# Designing a minibinder for cell division protein BolA from Erwiniaceae

Target sequence: MKDSEIKKLLITSLPLEKVYVSSDSSNYFKIIAVGKIFSKLNYVQKQQLIYKQLAKYISNNTIHAISIKTYTPEEWSSNKEIGNF

Starting minibinder: GITFEHPEEILKRFAEAGASLDELENGEEYFQIITEVEEDGEIYNFTFLLFIKGDKATLYQFSDNDPEEAEKPKERAIEKLLKRLLNN

Co-folded model of the target and the binder:
């Protein structure tokens, strides 16, 4: 499964402000989802929401390794890891 | 993933542990549970998905962190999960 396909799936399935997907040579996908919807959810609820969109692709072995980080837009604008440039 | 040929006990234990149960479009079900482990002052969260496929179940494990950084605590998270499930 390609990075762009994961991004499209998440953007079309959830009301997110931003989605970033990257992958490396070990077929590991890193997903960053930015959305106002996360402000009212706890950590478990945020993870469940994203994994629900990916579950069938995990079940059919299309996705093997992923990590998911979620941010509100406010958290994202403060996030020094990505930079404020 | 890890396949359980006789999954009745692990399914029961996931339910008793309060794992979320959800459903795919095709009607197949899966449990989700998150386990936290600490290593060298750093906290790692792992998401376990247990898919129910016929009379078998398959367990997948994912990490919030880079897989290379999470490799050491990955096995401990499996052990911690199984210990809790079997001892409850």

All structures and binding changes described here are computed predictions, not measurements.

## S20E/L24E

Could S20E/L24E weaken the interaction with the target?

Prediction: Yes, it likely weakens it. In the starting design, our baseline, S20 hydrogen-bonds to target Q48 and L24 rests against target A55 and K56. The mutant cannot be placed reliably on the target. A charge may suit the nonpolar A55 poorly, but either substitution could be responsible.

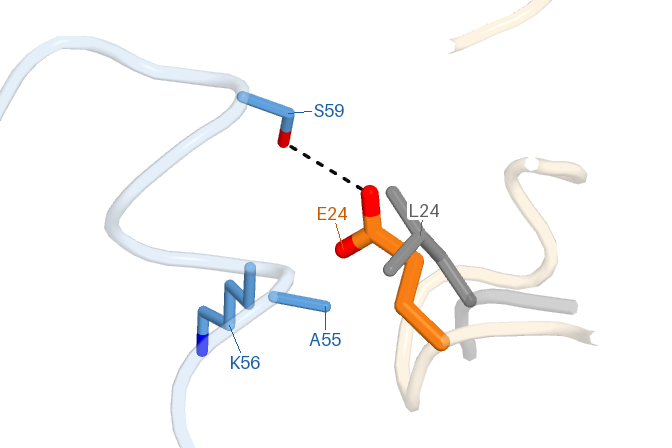
L24E beside target A55, K56 and S59, with the old side chain gray, the new one orange and target residues blue. Dashes in these pictures mark polar contacts in a single prediction; some don't hold up in repeat predictions, and the text doesn't count them.

## E25D/D66S

Does E25D/D66S improve or worsen binding?

Prediction: It worsens it greatly. Binder E25 only grazes target K56, while D66 forms a salt bridge with target K30. Serine cannot keep that charge pairing, but with no dependable model of the complex, the cause stays open.

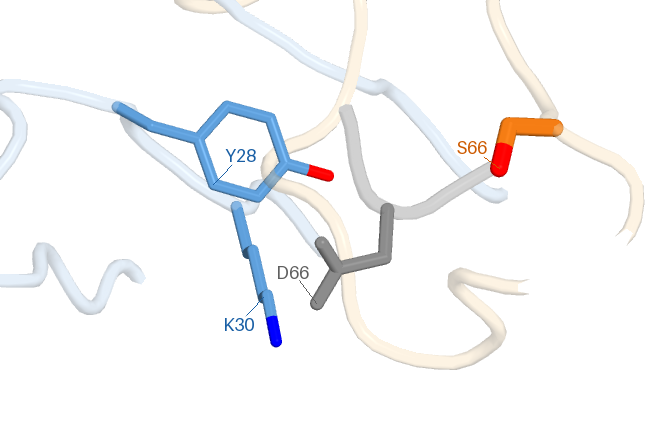
D66S, laid onto the baseline's pose, near target Y28 and K30.

## N45S/F51Y/P67Q

Does N45S/F51Y/P67Q give the target a stronger partner than the baseline?

Prediction: No, a much weaker one. Binder N45 lies against target Y43, F51 against A55, I58 and S59, and P67 against Y28. The mutant's placement is uncertain. One possibility is that tyrosine's hydroxyl fits badly on the largely nonpolar patch under F51.

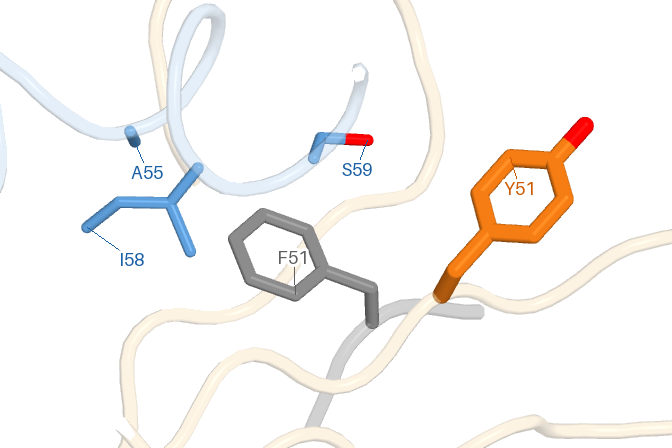
F51Y, laid onto the baseline's pose, near target A55, I58 and S59.

## Q32M/D66S

Does Q32M/D66S bind the target less or more avidly than the baseline?

Prediction: Far more avidly. On the binder's third strand, Q32 touches target Q48, whereas M32 reaches Q47 too. Flexible, nonpolar methionine may fit well along these glutamines' carbon chains. S66 trades the salt bridge to target K30 for contact with Y28, so that bridge appears dispensable. Both substitutions enter the new baseline.

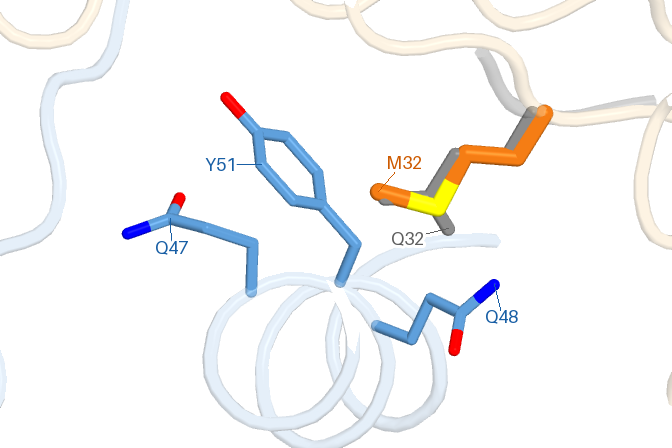
Q32M beside target Q47, Q48 and Y51.

## S20T/K83E

Could S20T/K83E weaken the interaction?

Prediction: Yes, probably by a lot. T20 lacks serine's hydrogen bond to target Q48, and binder position 83 makes no lasting contact in either form. The binder shifts, losing contacts with target Q47, K56 and the S59 backbone. Threonine's extra methyl may be awkward here, though K83E could act indirectly.

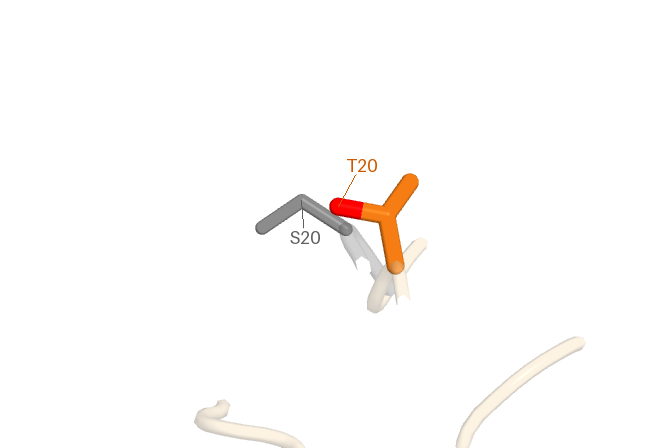
S20T, with the old binder laid onto the new pose and no target residue close enough to draw.

## D22H/Y60H/N65K

Is binding better or worse with D22H/Y60H/N65K?

Prediction: Much better. Binder position 22 exchanges a salt bridge with target K52 for packing against Q48. H60 stays against target I58 but gives up tyrosine's hydrogen bonds to N61 and the I58 backbone. Position 65 remains peripheral. Elsewhere, binder F62 gains contact with target H64, and binder D64 loses its hydrogen bond to Y43.

Packing may matter more here than these polar links, but no substitution can be credited alone. All three join the baseline.

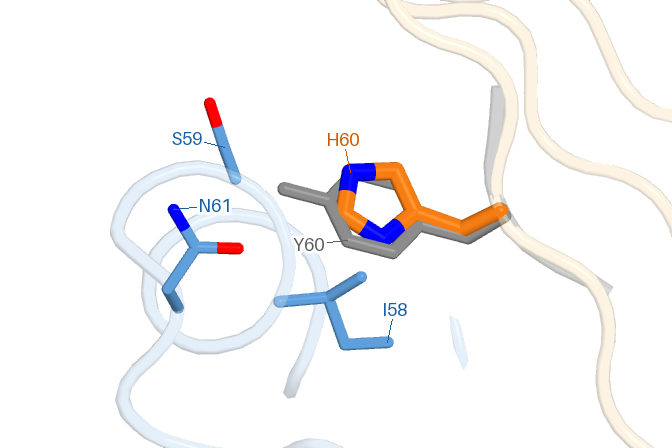
Y60H beside target I58, S59 and N61.

## H22E/H60S

Does H22E/H60S make a stronger partner for the target?

Prediction: No, a far weaker one. E22 gains a hydrogen bond to target Q48 and a salt bridge to K52, and binder E25 pairs with K56. The small S60, however, scarcely reaches target I58. The added polar links apparently cannot make up for the lost histidine rings.

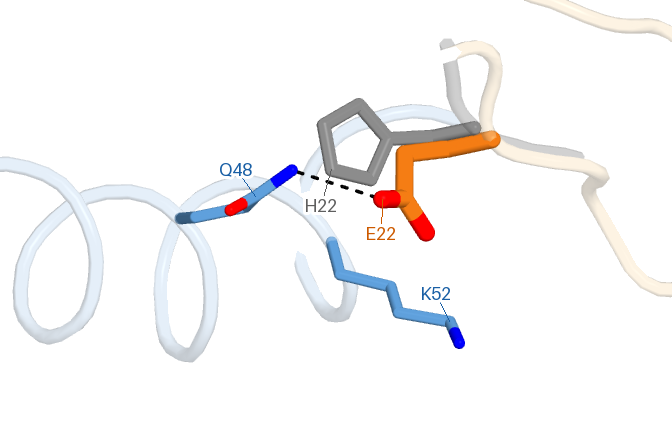
H22E beside target Q48 and K52.

## L49F/K53R/K65M

Does L49F/K53R/K65M bind less or more avidly?

Prediction: Far less avidly. In the baseline, L49 nestles against target Y51 and I58, K53 hydrogen-bonds to target S59, and K65 is marginal. No trustworthy arrangement emerges for the mutant. Larger side chains at 49 and 53 may disturb a close fit.

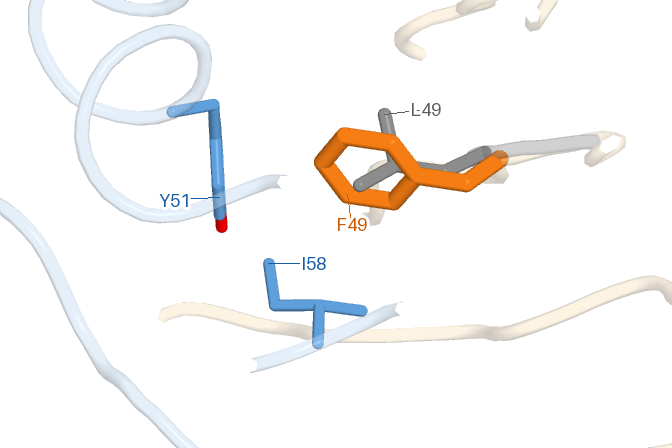
L49F beside target Y51 and I58.

## N45D/F51V

Could N45D/F51V loosen the binder's hold?

Prediction: Yes, it likely loosens it severely. The complex is no longer modelled with confidence. Valine probably covers less of target A55, I58 and S59 than F51 does, while aspartate brings a charge to where binder N45 meets target Y43.

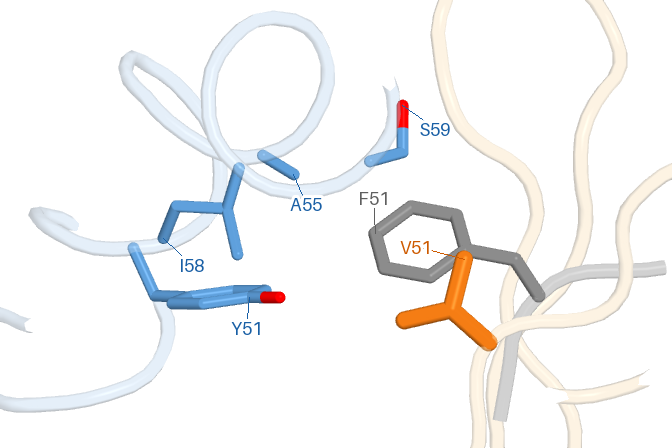
F51V beside target Y51, A55, I58 and S59.

## M32A/F51K/D64E

Does M32A/F51K/D64E help or hurt binding?

Prediction: It hurts badly. Alanine removes most of the binder side chain that now spans target Q47, Q48 and Y51, and lysine puts a charge where F51 covers target A55 and I58. Binder D64 has little contact to lose. Lost nonpolar packing is a plausible cause, though the mutant has no reliable pose.

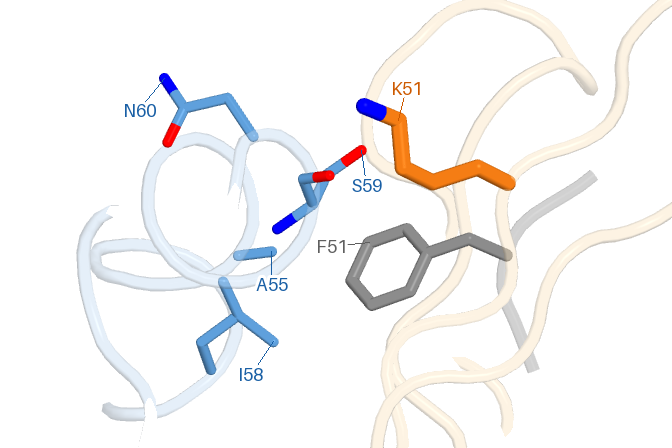
F51K, laid onto the baseline's pose, near target A55, I58, S59 and N60.

## E28Y/L49F

Is E28Y/L49F a stronger partner than the baseline?

Prediction: No, a considerably weaker one. The binder's new tyrosine leans on target S59, which glutamate only brushed, and F49 keeps leucine's partners, target Y51 and I58. Polar links to target K56 and S59 appear, but binder S20 and H22 lose Q48, and M32 loses Q47. The added bulk may pry that region away.

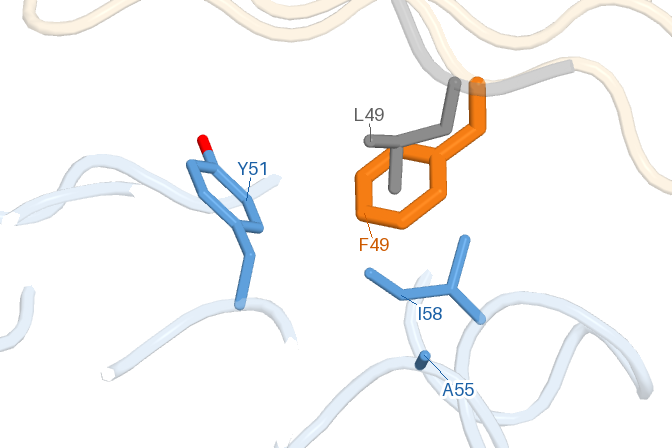
L49F beside target Y51, A55 and I58.

## L24V/S63H/K65I

Does L24V/S63H/K65I hold the target less or more avidly?

Prediction: Much less avidly. V24 keeps target A55 and adds K56, H63 remains peripheral, and the I65 backbone hydrogen-bonds to target Y28. Hydrogen bonding to target Q48 passes from binder S20 to H22 and Y30, while M32 loses target Q47 and F62 loses H64. These mixed changes offer no clear explanation.

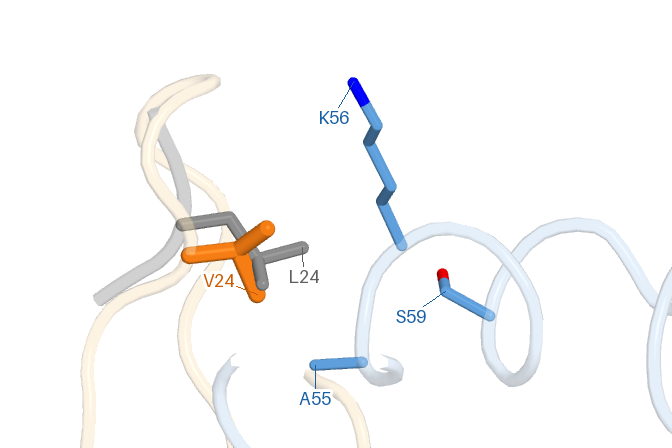
L24V beside target A55, K56 and S59.

## L24M/I34S/K65R

Could L24M/I34S/K65R weaken the interaction?

Prediction: Yes, it likely does. M24 extends from target A55 to K56 and S59, and R65 stays marginal. Binder I34 covers target Y43, V44 and Q47, but serine keeps only V44 and adds a hydrogen bond to Q48. Binder S20 and H22 lose Q48, and M32 loses Q47. Thinner nonpolar cover may outweigh the gains.

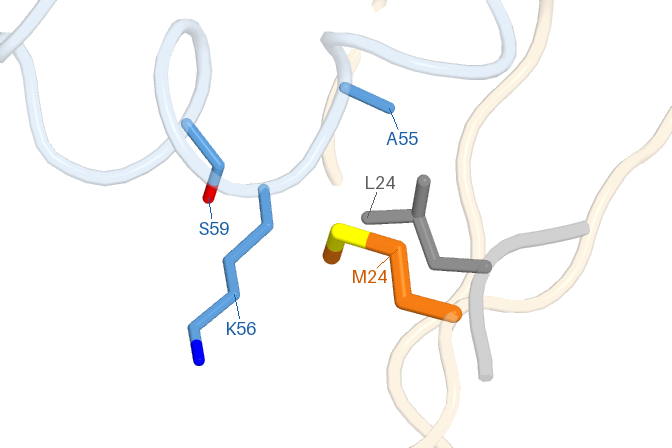
L24M beside target A55, K56 and S59.

## E28L/K65L/P67E

Does E28L/K65L/P67E improve or worsen binding?

Prediction: It worsens it sharply. Binder L28 settles against target S59, and L65 hardly touches the target. E67 loses proline's contact with target Y28, while binder K53 loses a hydrogen bond to S59 and F62 loses H64. Proline's rigid ring may help both to meet the tyrosine and to shape the binder's helix.

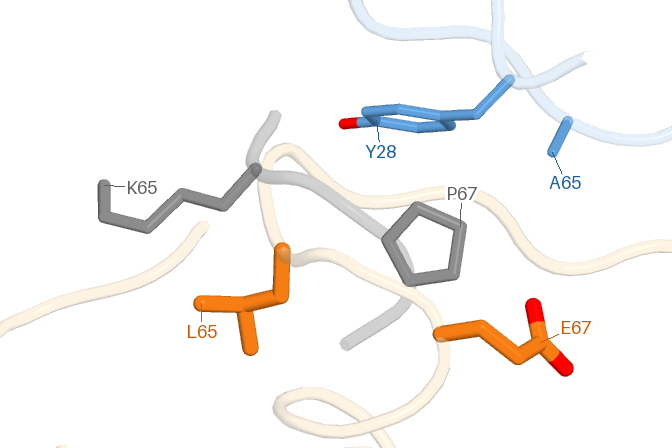
P67E and K65L beside target Y28 and A65.

## Y30M/F51Y

Does Y30M/F51Y offer the target a stronger partner?

Prediction: No, a much weaker one. Binder Y30 and F51 both lie against target A55, and changing them leaves the complex poorly defined. Losing one ring and making the other more polar may spoil their shared patch.

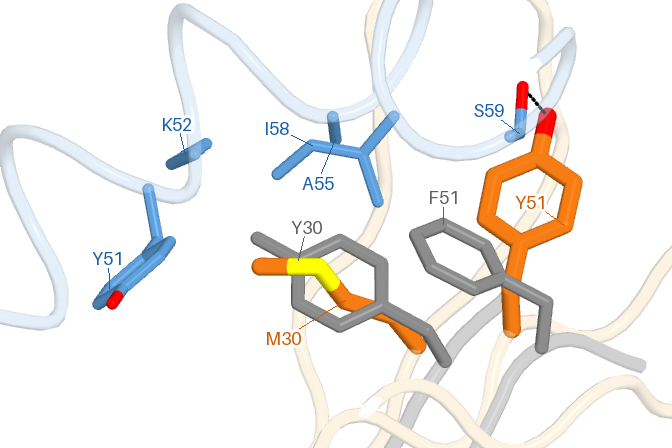
F51Y and Y30M beside target Y51, K52, A55, I58 and S59.

## H22S/T47W

Does H22S/T47W bind less or more avidly?

Prediction: Far less avidly. S22 loses histidine's contact with target Q48. W47 reaches beyond threonine's partner, target Y51, to Y43 and Q47, but binder M32 and I34 lose Q47, and L49 loses I58. Tryptophan seems to displace its neighbors' contacts.

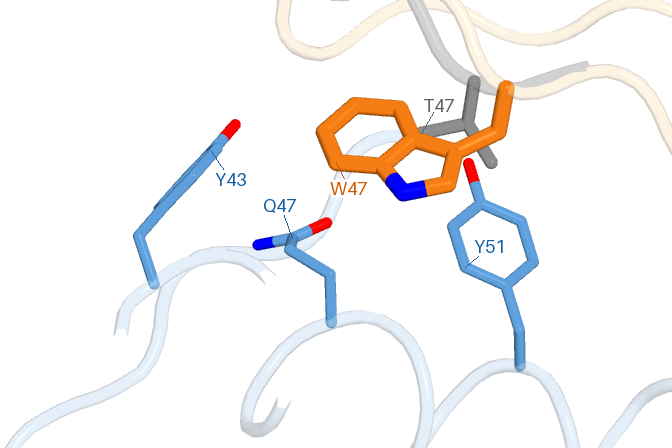
T47W beside target Y43, Q47 and Y51.

## E28G/F51Y/F62L

Could E28G/F51Y/F62L weaken binding?

Prediction: Yes, probably drastically. Binder F62 spans target Y51, I58, H64, A65 and I66, a surface leucine may fill poorly. F51Y again adds a hydroxyl near target I58, and glycine at binder position 28 may destabilize its strand. The mutant's docking is too uncertain to separate these ideas.

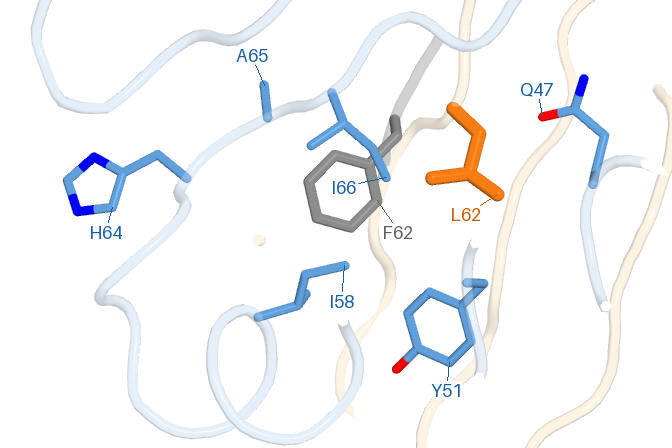
F62L beside target Q47, Y51, I58, H64, A65 and I66.

## K53A/F62I/P67Y

Is binding better or worse with K53A/F62I/P67Y?

Prediction: Far worse. A53 loses lysine's hydrogen bonds to target S59. I62 retains target Y51 and I66 but not I58, H64 or A65, and Y67 fails to keep proline's contact with target Y28. Each loss could contribute.

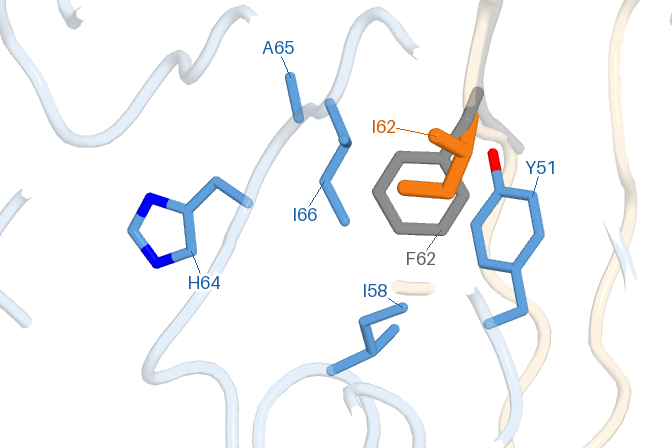
F62I beside target Y51, I58, H64, A65 and I66.

## What the target wants from a binder

The best design carries D22H/Q32M/Y60H/N65K/D66S and is predicted to bind far better than the start, with a confidently modelled interface.

Final sequence: GITFEHPEEILKRFAEAGASLHELENGEEYFMIITEVEEDGEIYNFTFLLFIKGDKATLHQFSDKSPEEAEKPKERAIEKLLKRLLNN

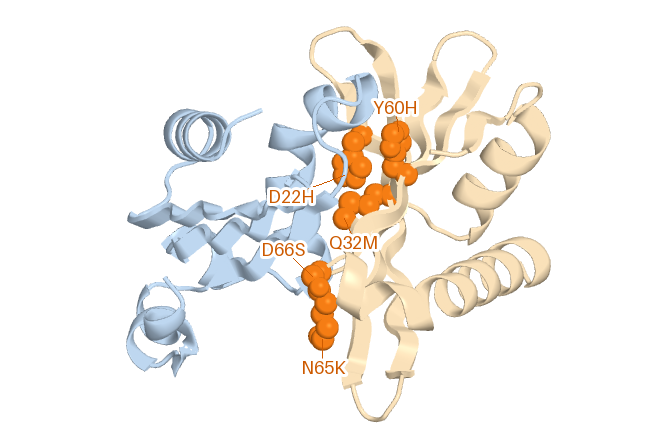
The final complex, with the target pale blue, the binder pale orange and side chains that differ from the start as orange spheres.

The predictions favor a closely fitting, largely nonpolar sheet against the target's helical face. Every mutant combines substitutions, so individual preferences are inferences.

At the center, they favor phenylalanine at binder position 62, over target Y51, I58 and H64 to I66, and at 51, over A55, I58 and S59. Modestly sized T47 and L49 meet target Y51, while nonpolar M32 and I34 cover the region from target Y43 to Q48.

Around this core, the favored binder has a small hydrogen-bonding S20 and an H22 ring at target Q48, L24 and Y30 on A55, and N45 on Y43. An H60 ring rests on target I58, K53 hydrogen-bonds to S59, and compact S66 and P67 meet Y28.

The predictions discourage replacing either central phenylalanine, enlarging binder positions 47 or 49, and shrinking 32, 34 or 60. They also discourage giving up packing for salt bridges: the best design has none with the target.